Swaps in an antibody Fv against a TusA family sulfurtransferase

The target is a sulfurtransferase TusA family protein from Sphingobium sp.

Target sequence: MTGVVPSSEDGTPVTVVDARGMRCPWPVLRAAKALREHQAVLIHTDDPRAEVELQALAQERAWAFTVRADGVFFVSRD

Starting Fv, with VH and VL each numbered sequentially: VH: EVQLVESGGGLVQPGGSLRLSCAASGFTFSDSWMNWVRQAPGKGLEWVGFILSKKYGSTTEYSTSVKGRFTISRDNSKNTLYLQMNSLRAEDTAVYYCARSDKYLESSFWGQGTLVTVSS VL: DIQMTQSPSSLSASVGDRVTITCRASSSEDFHHWYQQKPGKAPKLLIYDASKLQSGVPSRFSGSGSGTDYTLTISSLQPEDFATYYCQQIDEGSLTFGQGTKLEIK

Predicted starting complex, target first:
Amino acid sequence: MTGVVPSSEDGTPVTVVDARGMRCPWPVLRAAKALREHQAVLIHTDDPRAEVELQALAQERAWAFTVRADGVFFVSRD
Amino acid sequence: EVQLVESGGGLVQPGGSLRLSCAASGFTFSDSWMNWVRQAPGKGLEWVGFILSKKYGSTTEYSTSVKGRFTISRDNSKNTLYLQMNSLRAEDTAVYYCARSDKYLESSFWGQGTLVTVSS
Amino acid sequence: DIQMTQSPSSLSASVGDRVTITCRASSSEDFHHWYQQKPGKAPKLLIYDASKLQSGVPSRFSGSGSGTDYTLTISSLQPEDFATYYCQQIDEGSLTFGQGTKLEIK
Repeated sequence: MTGVVPSSEDGTPVTVVDARGMRCPWPVLRAAKALREHQAVLIHTDDPRAEVELQALAQERAWAFTVRADGVFFVSRD
Repeated sequence: EVQLVESGGGLVQPGGSLRLSCAASGFTFSDSWMNWVRQAPGKGLEWVGFILSKKYGSTTEYSTSVKGRFTISRDNSKNTLYLQMNSLRAEDTAVYYCARSDKYLESSFWGQGTLVTVSS
Repeated sequence: DIQMTQSPSSLSASVGDRVTITCRASSSEDFHHWYQQKPGKAPKLLIYDASKLQSGVPSRFSGSGSGTDYTLTISSLQPEDFATYYCQQIDEGSLTFGQGTKLEIK
């Protein structure tokens, strides 16, 4: 699931990916799919492994990664 | 070049067990996501399951047709993928392929397959 | 459950023909891929993510589609294209193949 929310820190629109109820690797795959089309995503997930895996995806691609809240992660392309 | 070589197929009775191996070379196996896909004689392709790389927790997922009976594992020190098949049934008769996946779960490289025949 | 319908189940065509094969799912999916399989051989990836051409695949192969309807097109059929073609649909917990389309050269 994806949507558009008001801009984040720098005014850029942020696409929302709702991956709650999904387990590894599906939150990461949904984030990667959204980042193909969007500059930045905000991912909601309740899988305890999702943070480590999203951080790994971001590191592999040299993308920015920020924890915004418990179960809420921000990933953006440089 | 990338190679995947399956082995361990053969004839087994219903209720039996069999372990398949897939030897990998030509790429960094420990970074790869791996699949098993099977094809019954004269039939189409059927996904069996996958195992992710160590970075992604080596997490496995199975089709409903084999869940609880089959187990996928990997030994990164030997560049080898395994499929342990228990409680085998006649409908498990197939050529079993291992395949390497990329980031959209597309199976970009395949082995030659190994035949498993389950027959009483 | 996700149902995959691949059409046609078989067809005959001549060298040089334009061939179109379709894949229809019962619901929208995350990713879609196309494979070729020749008799006695392992499948080979042709198209990934609906429209992206795999390295080493001739440009006469193309893919398109979105949502539930996807197509594979061979723009000018060659003798080596005699094979069975499979679509694959990726969704959470489900990596489903179509039943296949057997392409025969007249």

All structures and binding changes here are computational predictions, with no measurement to confirm them.

1. VL F31R (CDR-L1) replaces a ring lying against target L29 and K33, while VL D49Y (CDR-L2) replaces a salt bridge partner of target R36. The mutant is predicted to bind much worse, so the starting design remains the current lead. No reliable pose emerges. Adding a positive charge and removing a negative one probably suits this basic helix poorly.

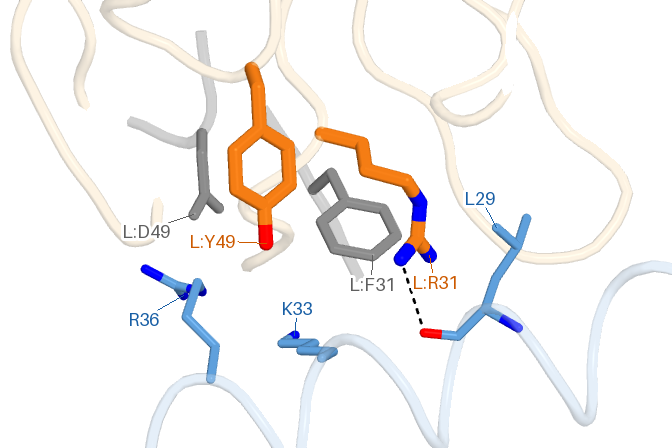
VL F31R and D49Y near target L29, K33 and R36, with old side chains gray, new ones orange and target residues blue. Here and below, any dashes link polar atoms that lie close in one sampled model; only those that persist from model to model count as bonds in the text.

2. In CDR-H2, VH L52F changes a contact with target P25, and VH Y56R changes one with target E53. Predicted affinity decreases sharply, and the model cannot place the Fv with confidence. Arginine might seem a natural partner for E53, but target R49 is also nearby and could repel it. The bulkier phenylalanine could equally be responsible.

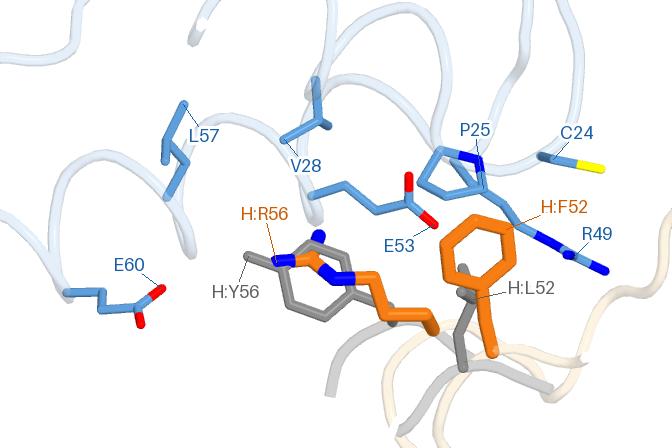
VH L52F and Y56R with target P25, R49 and E53.

3. VH L52W enlarges the leucine on target P25, and VL D30Y (CDR-L1) removes an aspartate that pairs with target R30 and K33. Together they are predicted to weaken binding. The tryptophan reaches target P25 and W26, and the tyrosine lies against target W26, L29 and R30, hydrogen bonding to the arginine. However, VL D91 also loses its salt bridge to R30, and VH W33 leaves L29. The larger rings may gain contact by displacing their neighbors.

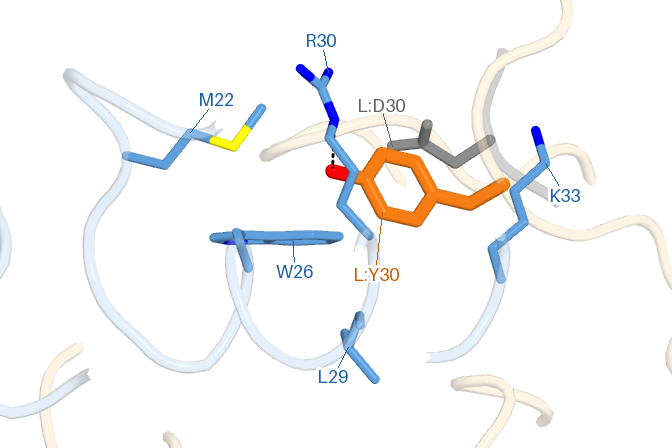
VL D30Y among target W26, L29, R30 and K33.

4. VH Y56F takes the hydroxyl off the ring beside target E53, and VH L105S (CDR-H3) shortens a leucine resting on target W26 and L29. This pair is predicted to bind worse, with an uncertain pose. Serine cannot cover a hydrophobic patch as leucine does, and phenylalanine cannot donate a hydrogen bond to E53, so either loss could matter.

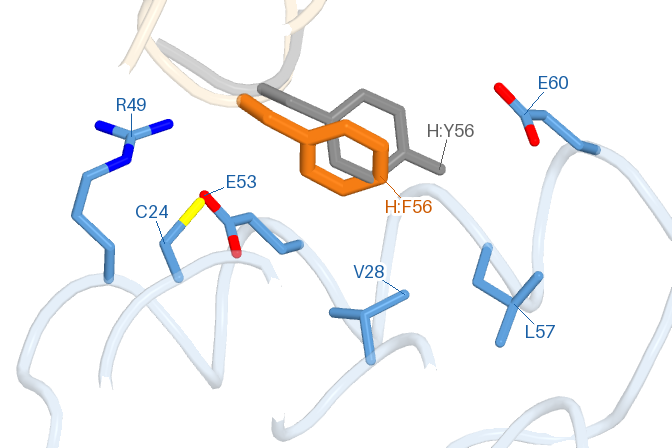
VH Y56F, laid onto the earlier design's pose, near target R49, E53 and L57.

5. VH L52M and Y56N put a flexible chain at the target P25 contact and a small amide at the target E53 contact. A large decrease in predicted affinity follows. Without a trustworthy pose, there are no contacts to explain it or to separate the swaps.

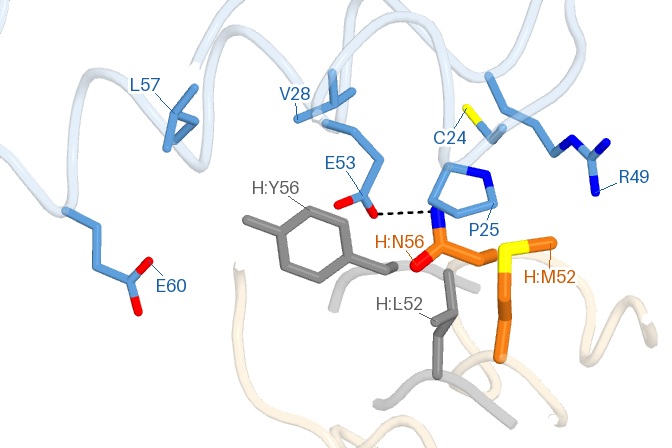
VH L52M and Y56N with target C24, P25 and E53.

6. VH F50L (CDR-H2) removes a ring touching target P25 and W26, and VL D49P removes the acid paired with target R36. The combination is predicted to weaken binding greatly, and the complex has no well-defined arrangement. As in mutant 1, the R36 partner is gone, though lost aromatic packing or a proline-distorted loop could also contribute.

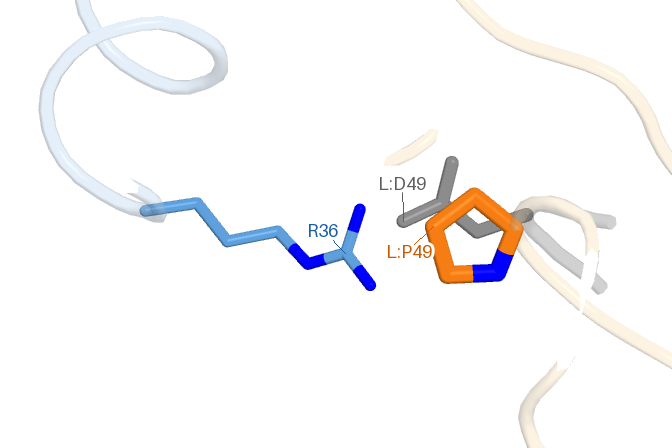
VL D49P beside target R36.

7. In CDR-L3, VL I90L reshapes a side chain resting on target W26, and VL G93W adds a large ring where glycine only grazes that residue. Predicted affinity decreases. The pose is too uncertain to interpret, but the loop may need glycine's small size or backbone freedom.

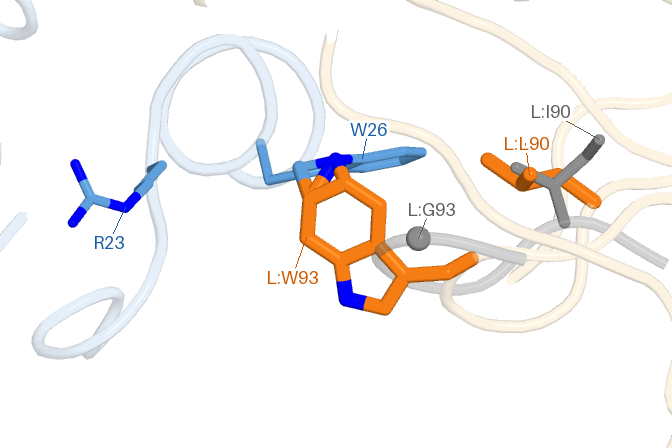
VL I90L and G93W near target R23 and W26.

8. VH W33M (CDR-H1) replaces the ring on target P25 and L29, while VL D91G (CDR-L3) gives up a salt bridge to target R30. The mutant is predicted to bind worse. The methionine only brushes P25, the glycine only brushes target W26, and both VH F50 and framework residue VH E61 lose contact with W26. VH K55 and Y56 gain polar contacts with target E53, apparently too little to compensate.

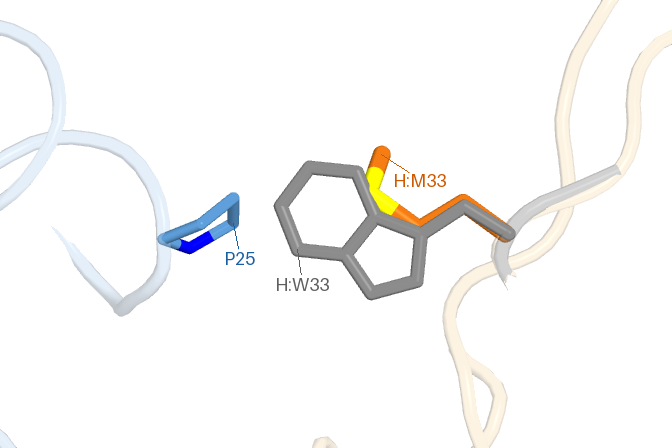
VH W33M near target P25, with the old binder laid onto the new pose.

9. VL E92L (CDR-L3) makes the contact with target M22 and W26 hydrophobic, and VL G93I adds a branched chain at the edge of W26. These swaps are predicted to weaken binding. Leucine keeps the glutamate's contacts and isoleucine settles on W26, but VL I90 and VH E61 lose that ring, and VH L105 loses target L29. Crowding around W26 is a plausible cause.

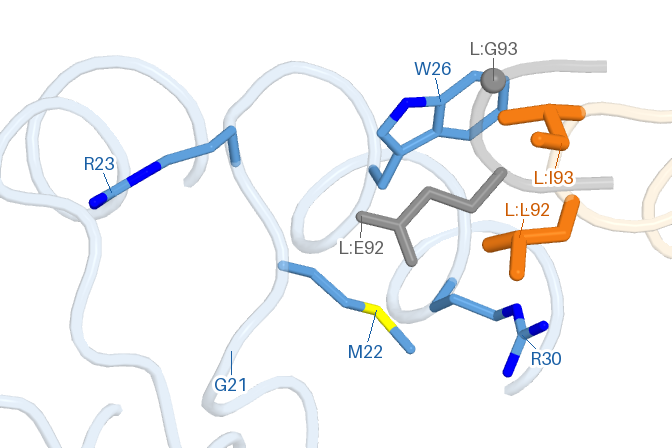
VL E92L and G93I near target M22, R23 and W26.

10. VH Y56N changes the target E53 contact again, now with VL D30I in place of the acid paired with target R30 and K33. Predicted affinity is about the same, and the current lead stays. Asparagine hydrogen bonds to E53 and touches target C24, while isoleucine lies against target W26, L29, R30 and K33. Packing may make up for the lost charge pairing. Y56N is tolerable in this company, so it need not explain mutant 5.

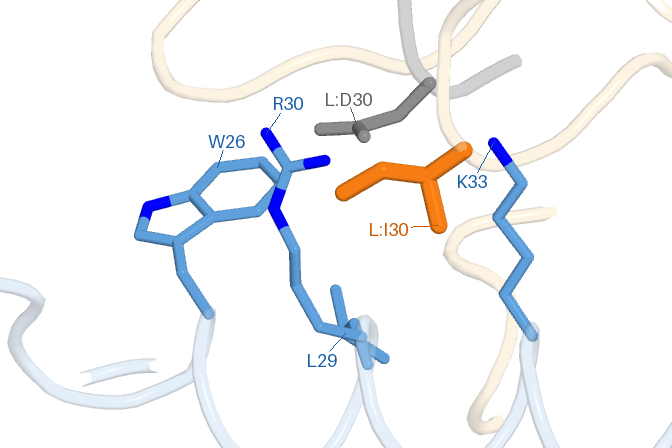
VL D30I among target W26, L29, R30 and K33.

11. VH W33M removes the ring on target P25 and L29, while VL E92W adds one at the contact with target M22 and W26. Binding is predicted to be essentially unchanged, and neither swap is kept. The methionine has only a glancing contact with W26, but the tryptophan spans target M22, R23 and W26. That broader coverage may offset losses elsewhere, including the VL D30 and F31 contacts with target K33.

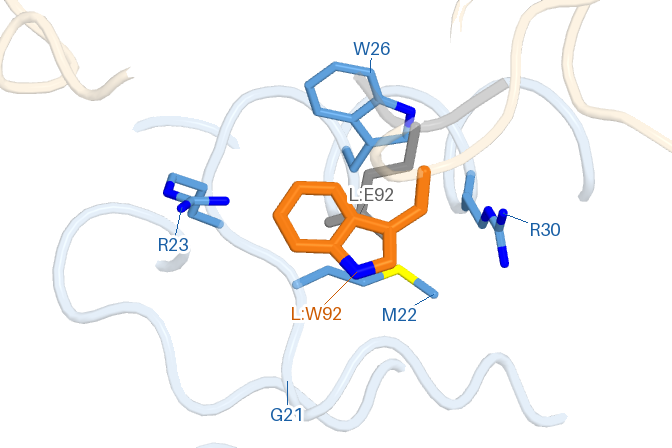
VL E92W near target M22, R23 and W26.

12. VH W33M again replaces the target P25 and L29 contact, this time with VH S53A (CDR-H2), where serine has no consistent contact with the target. Predicted affinity decreases. Neither new side chain holds on to the target, and the links from VH E61 to target W26 and VL D30 to target K33 disappear. In this setting, the lost packing seems to go uncompensated.

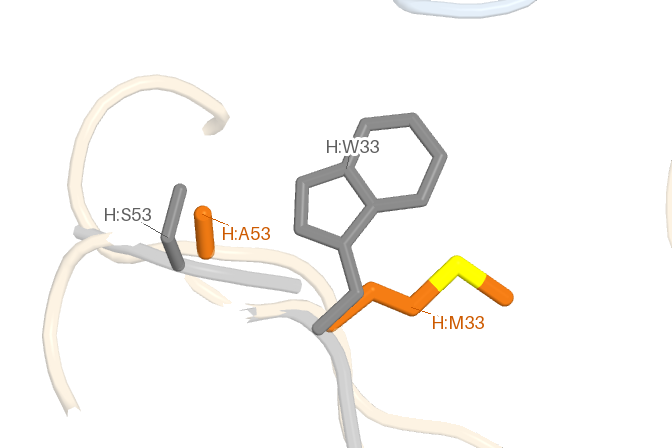
VH W33M and S53A, with the old binder laid onto the new pose and no target residue close enough to draw.

13. VH T59I (CDR-H2) changes a threonine at the fringe of target R23 and C24, and VL G93D changes the glycine skimming target W26. The Fv is predicted to bind worse. Isoleucine gains contact with C24, but the aspartate finds no lasting partner, and VH F50 and E61 come away from W26. Replacing VL G93 may again disturb this region, though that swap is never tested alone.

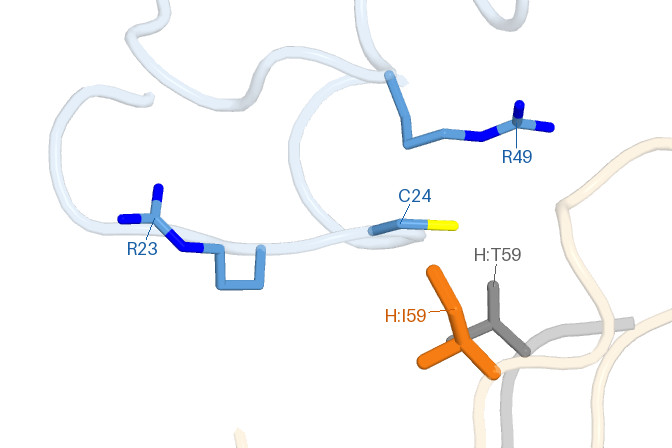
VH T59I near target R23, C24 and R49.

14. VL F31E puts an acid in place of the ring on target L29 and K33, and VL D91G removes a salt bridge to target R30. The pair is predicted to strengthen binding and becomes the current lead. Glutamate still touches L29 and now pairs with target R36, while glycine makes only marginal contact with target W26. VH Y56 hydrogen bonds to target E53 and VH Y104 reaches L29, although VL D30 loses its pairing with K33. A negative charge at VL 31 plausibly suits the basic helix, which fits mutant 1, but the swaps share the credit.

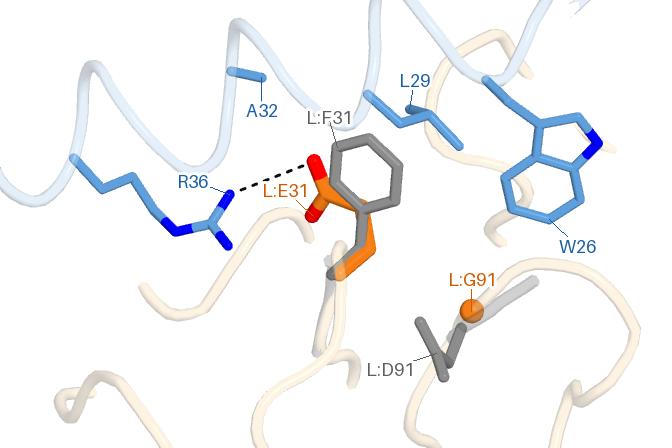
VL F31E and D91G near target W26, L29 and R36, with the old binder laid onto the new pose.

15. VH Y56Q replaces a tyrosine that now touches target C24 and R49 and hydrogen bonds to target E53. VH Y104E (CDR-H3) replaces one that touches target L29 and L57 and hydrogen bonds to target R61. VL E29A (CDR-L1) trims an acid at the margin of target K33 and R36. Predicted affinity decreases steeply against the current lead, and no dependable pose is found. Losing both rings probably costs packing that an added acid cannot replace.

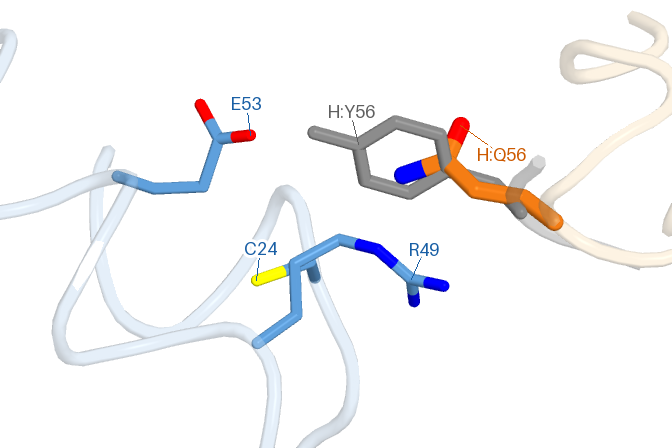
VH Y56Q, laid onto the earlier design's pose, near target C24, R49 and E53.

16. VH S107D (CDR-H3) adds an acid at a position without stable target contact, and VL K52N (CDR-L2) removes a lysine pressed against the like-charged target R61. This mutant is predicted to bind better and takes over as the current lead. The aspartate stays off the target, and the asparagine just grazes target R36. The pose shifts, bringing VH W33 onto target W26 as VH F50 and E61 leave it, and giving VH Y104 a backbone hydrogen bond with R36. Relieved repulsion and a more negative Fv are likely reasons.

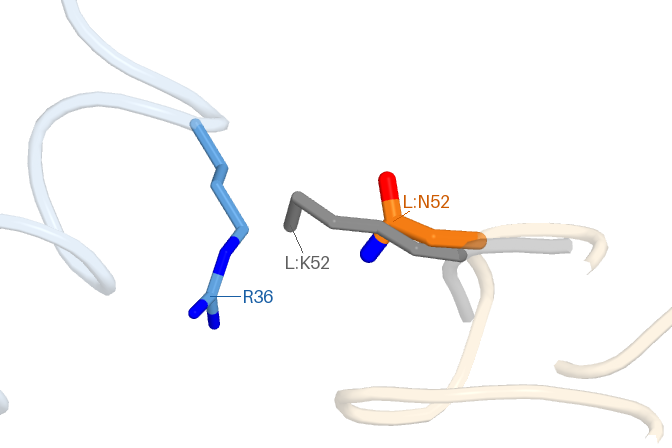
VL K52N near target R36, with the old binder laid onto the new pose.

17. VH W33M replaces a ring now on target W26 and L29, alongside VH S32Y (CDR-H1) and S53A at serines with no regular target contact. Predicted affinity increases, and all three swaps are kept. Methionine holds on to W26, the tyrosine and alanine remain off the target, and contacts form from VH L52 to target P25 and from VL I90 to W26. The loops may settle better, but the contacts do not show why. Both S32Y and the background differ from mutant 12, so no single swap explains the gain.

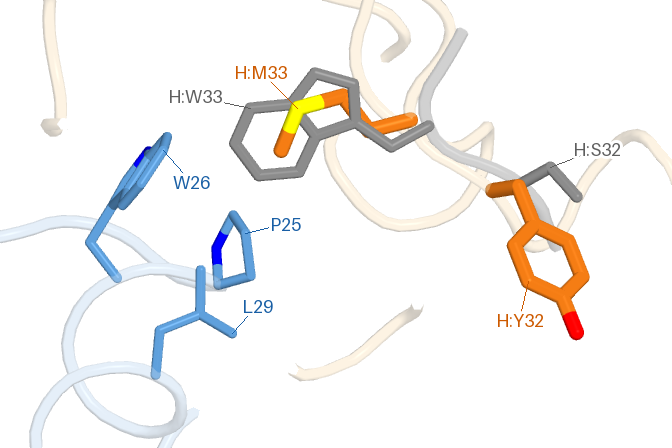
VH S32Y and W33M near target P25, W26 and L29.

The best design overall is mutant 17, carrying VH S32Y, W33M, S53A and S107D with VL F31E, K52N and D91G. It has a confidently modelled interface and is predicted to bind much better than the starting Fv.

Final sequence: VH: EVQLVESGGGLVQPGGSLRLSCAASGFTFSDYMMNWVRQAPGKGLEWVGFILAKKYGSTTEYSTSVKGRFTISRDNSKNTLYLQMNSLRAEDTAVYYCARSDKYLEDSFWGQGTLVTVSS VL: DIQMTQSPSSLSASVGDRVTITCRASSSEDEHHWYQQKPGKAPKLLIYDASNLQSGVPSRFSGSGSGTDYTLTISSLQPEDFATYYCQQIGEGSLTFGQGTKLEIK

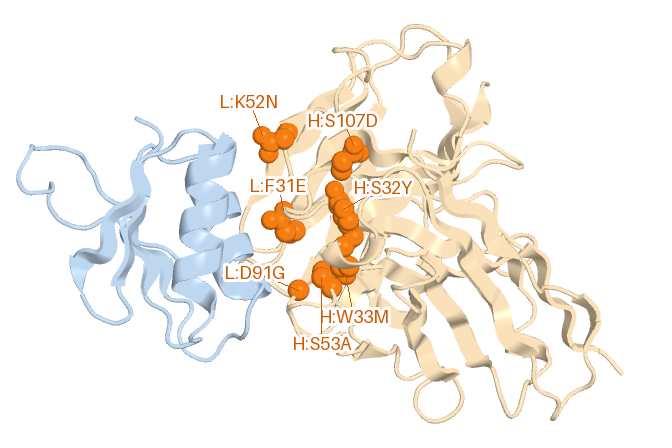
The final complex, with the target pale blue, the binder pale orange and side chains that differ from the start as orange spheres.

For this target, the predictions favor acids facing its basic helical residues. VL E29 and D30 pair with target R30, VL E31 with target R36, VL D49 with target K33 and R36, and VH E106 with target R36 and R61. Individual salt bridges can be traded, as VL D91G and D30I suggest, but positive charge at VL 31 or 52 looks unfavorable.

The hydrophobic patch appears to want close-fitting nonpolar surfaces. VH M33, VH F50, VL I90 and the side chain of VL E92 surround target W26, while VH L52 covers target P25 and VH L105 covers target L29. Nearby, the models favor side chains that both pack and hydrogen bond, with VH Y56 at target E53 and VH Y104 at target L57 and E60. VH K55 adds a salt bridge to E53.

The predictions argue against replacing VL D49, VH L52 or VL G93, and against crowding target W26 at the expense of existing contacts. Every swap was made alongside others, so these position-level preferences remain inferences.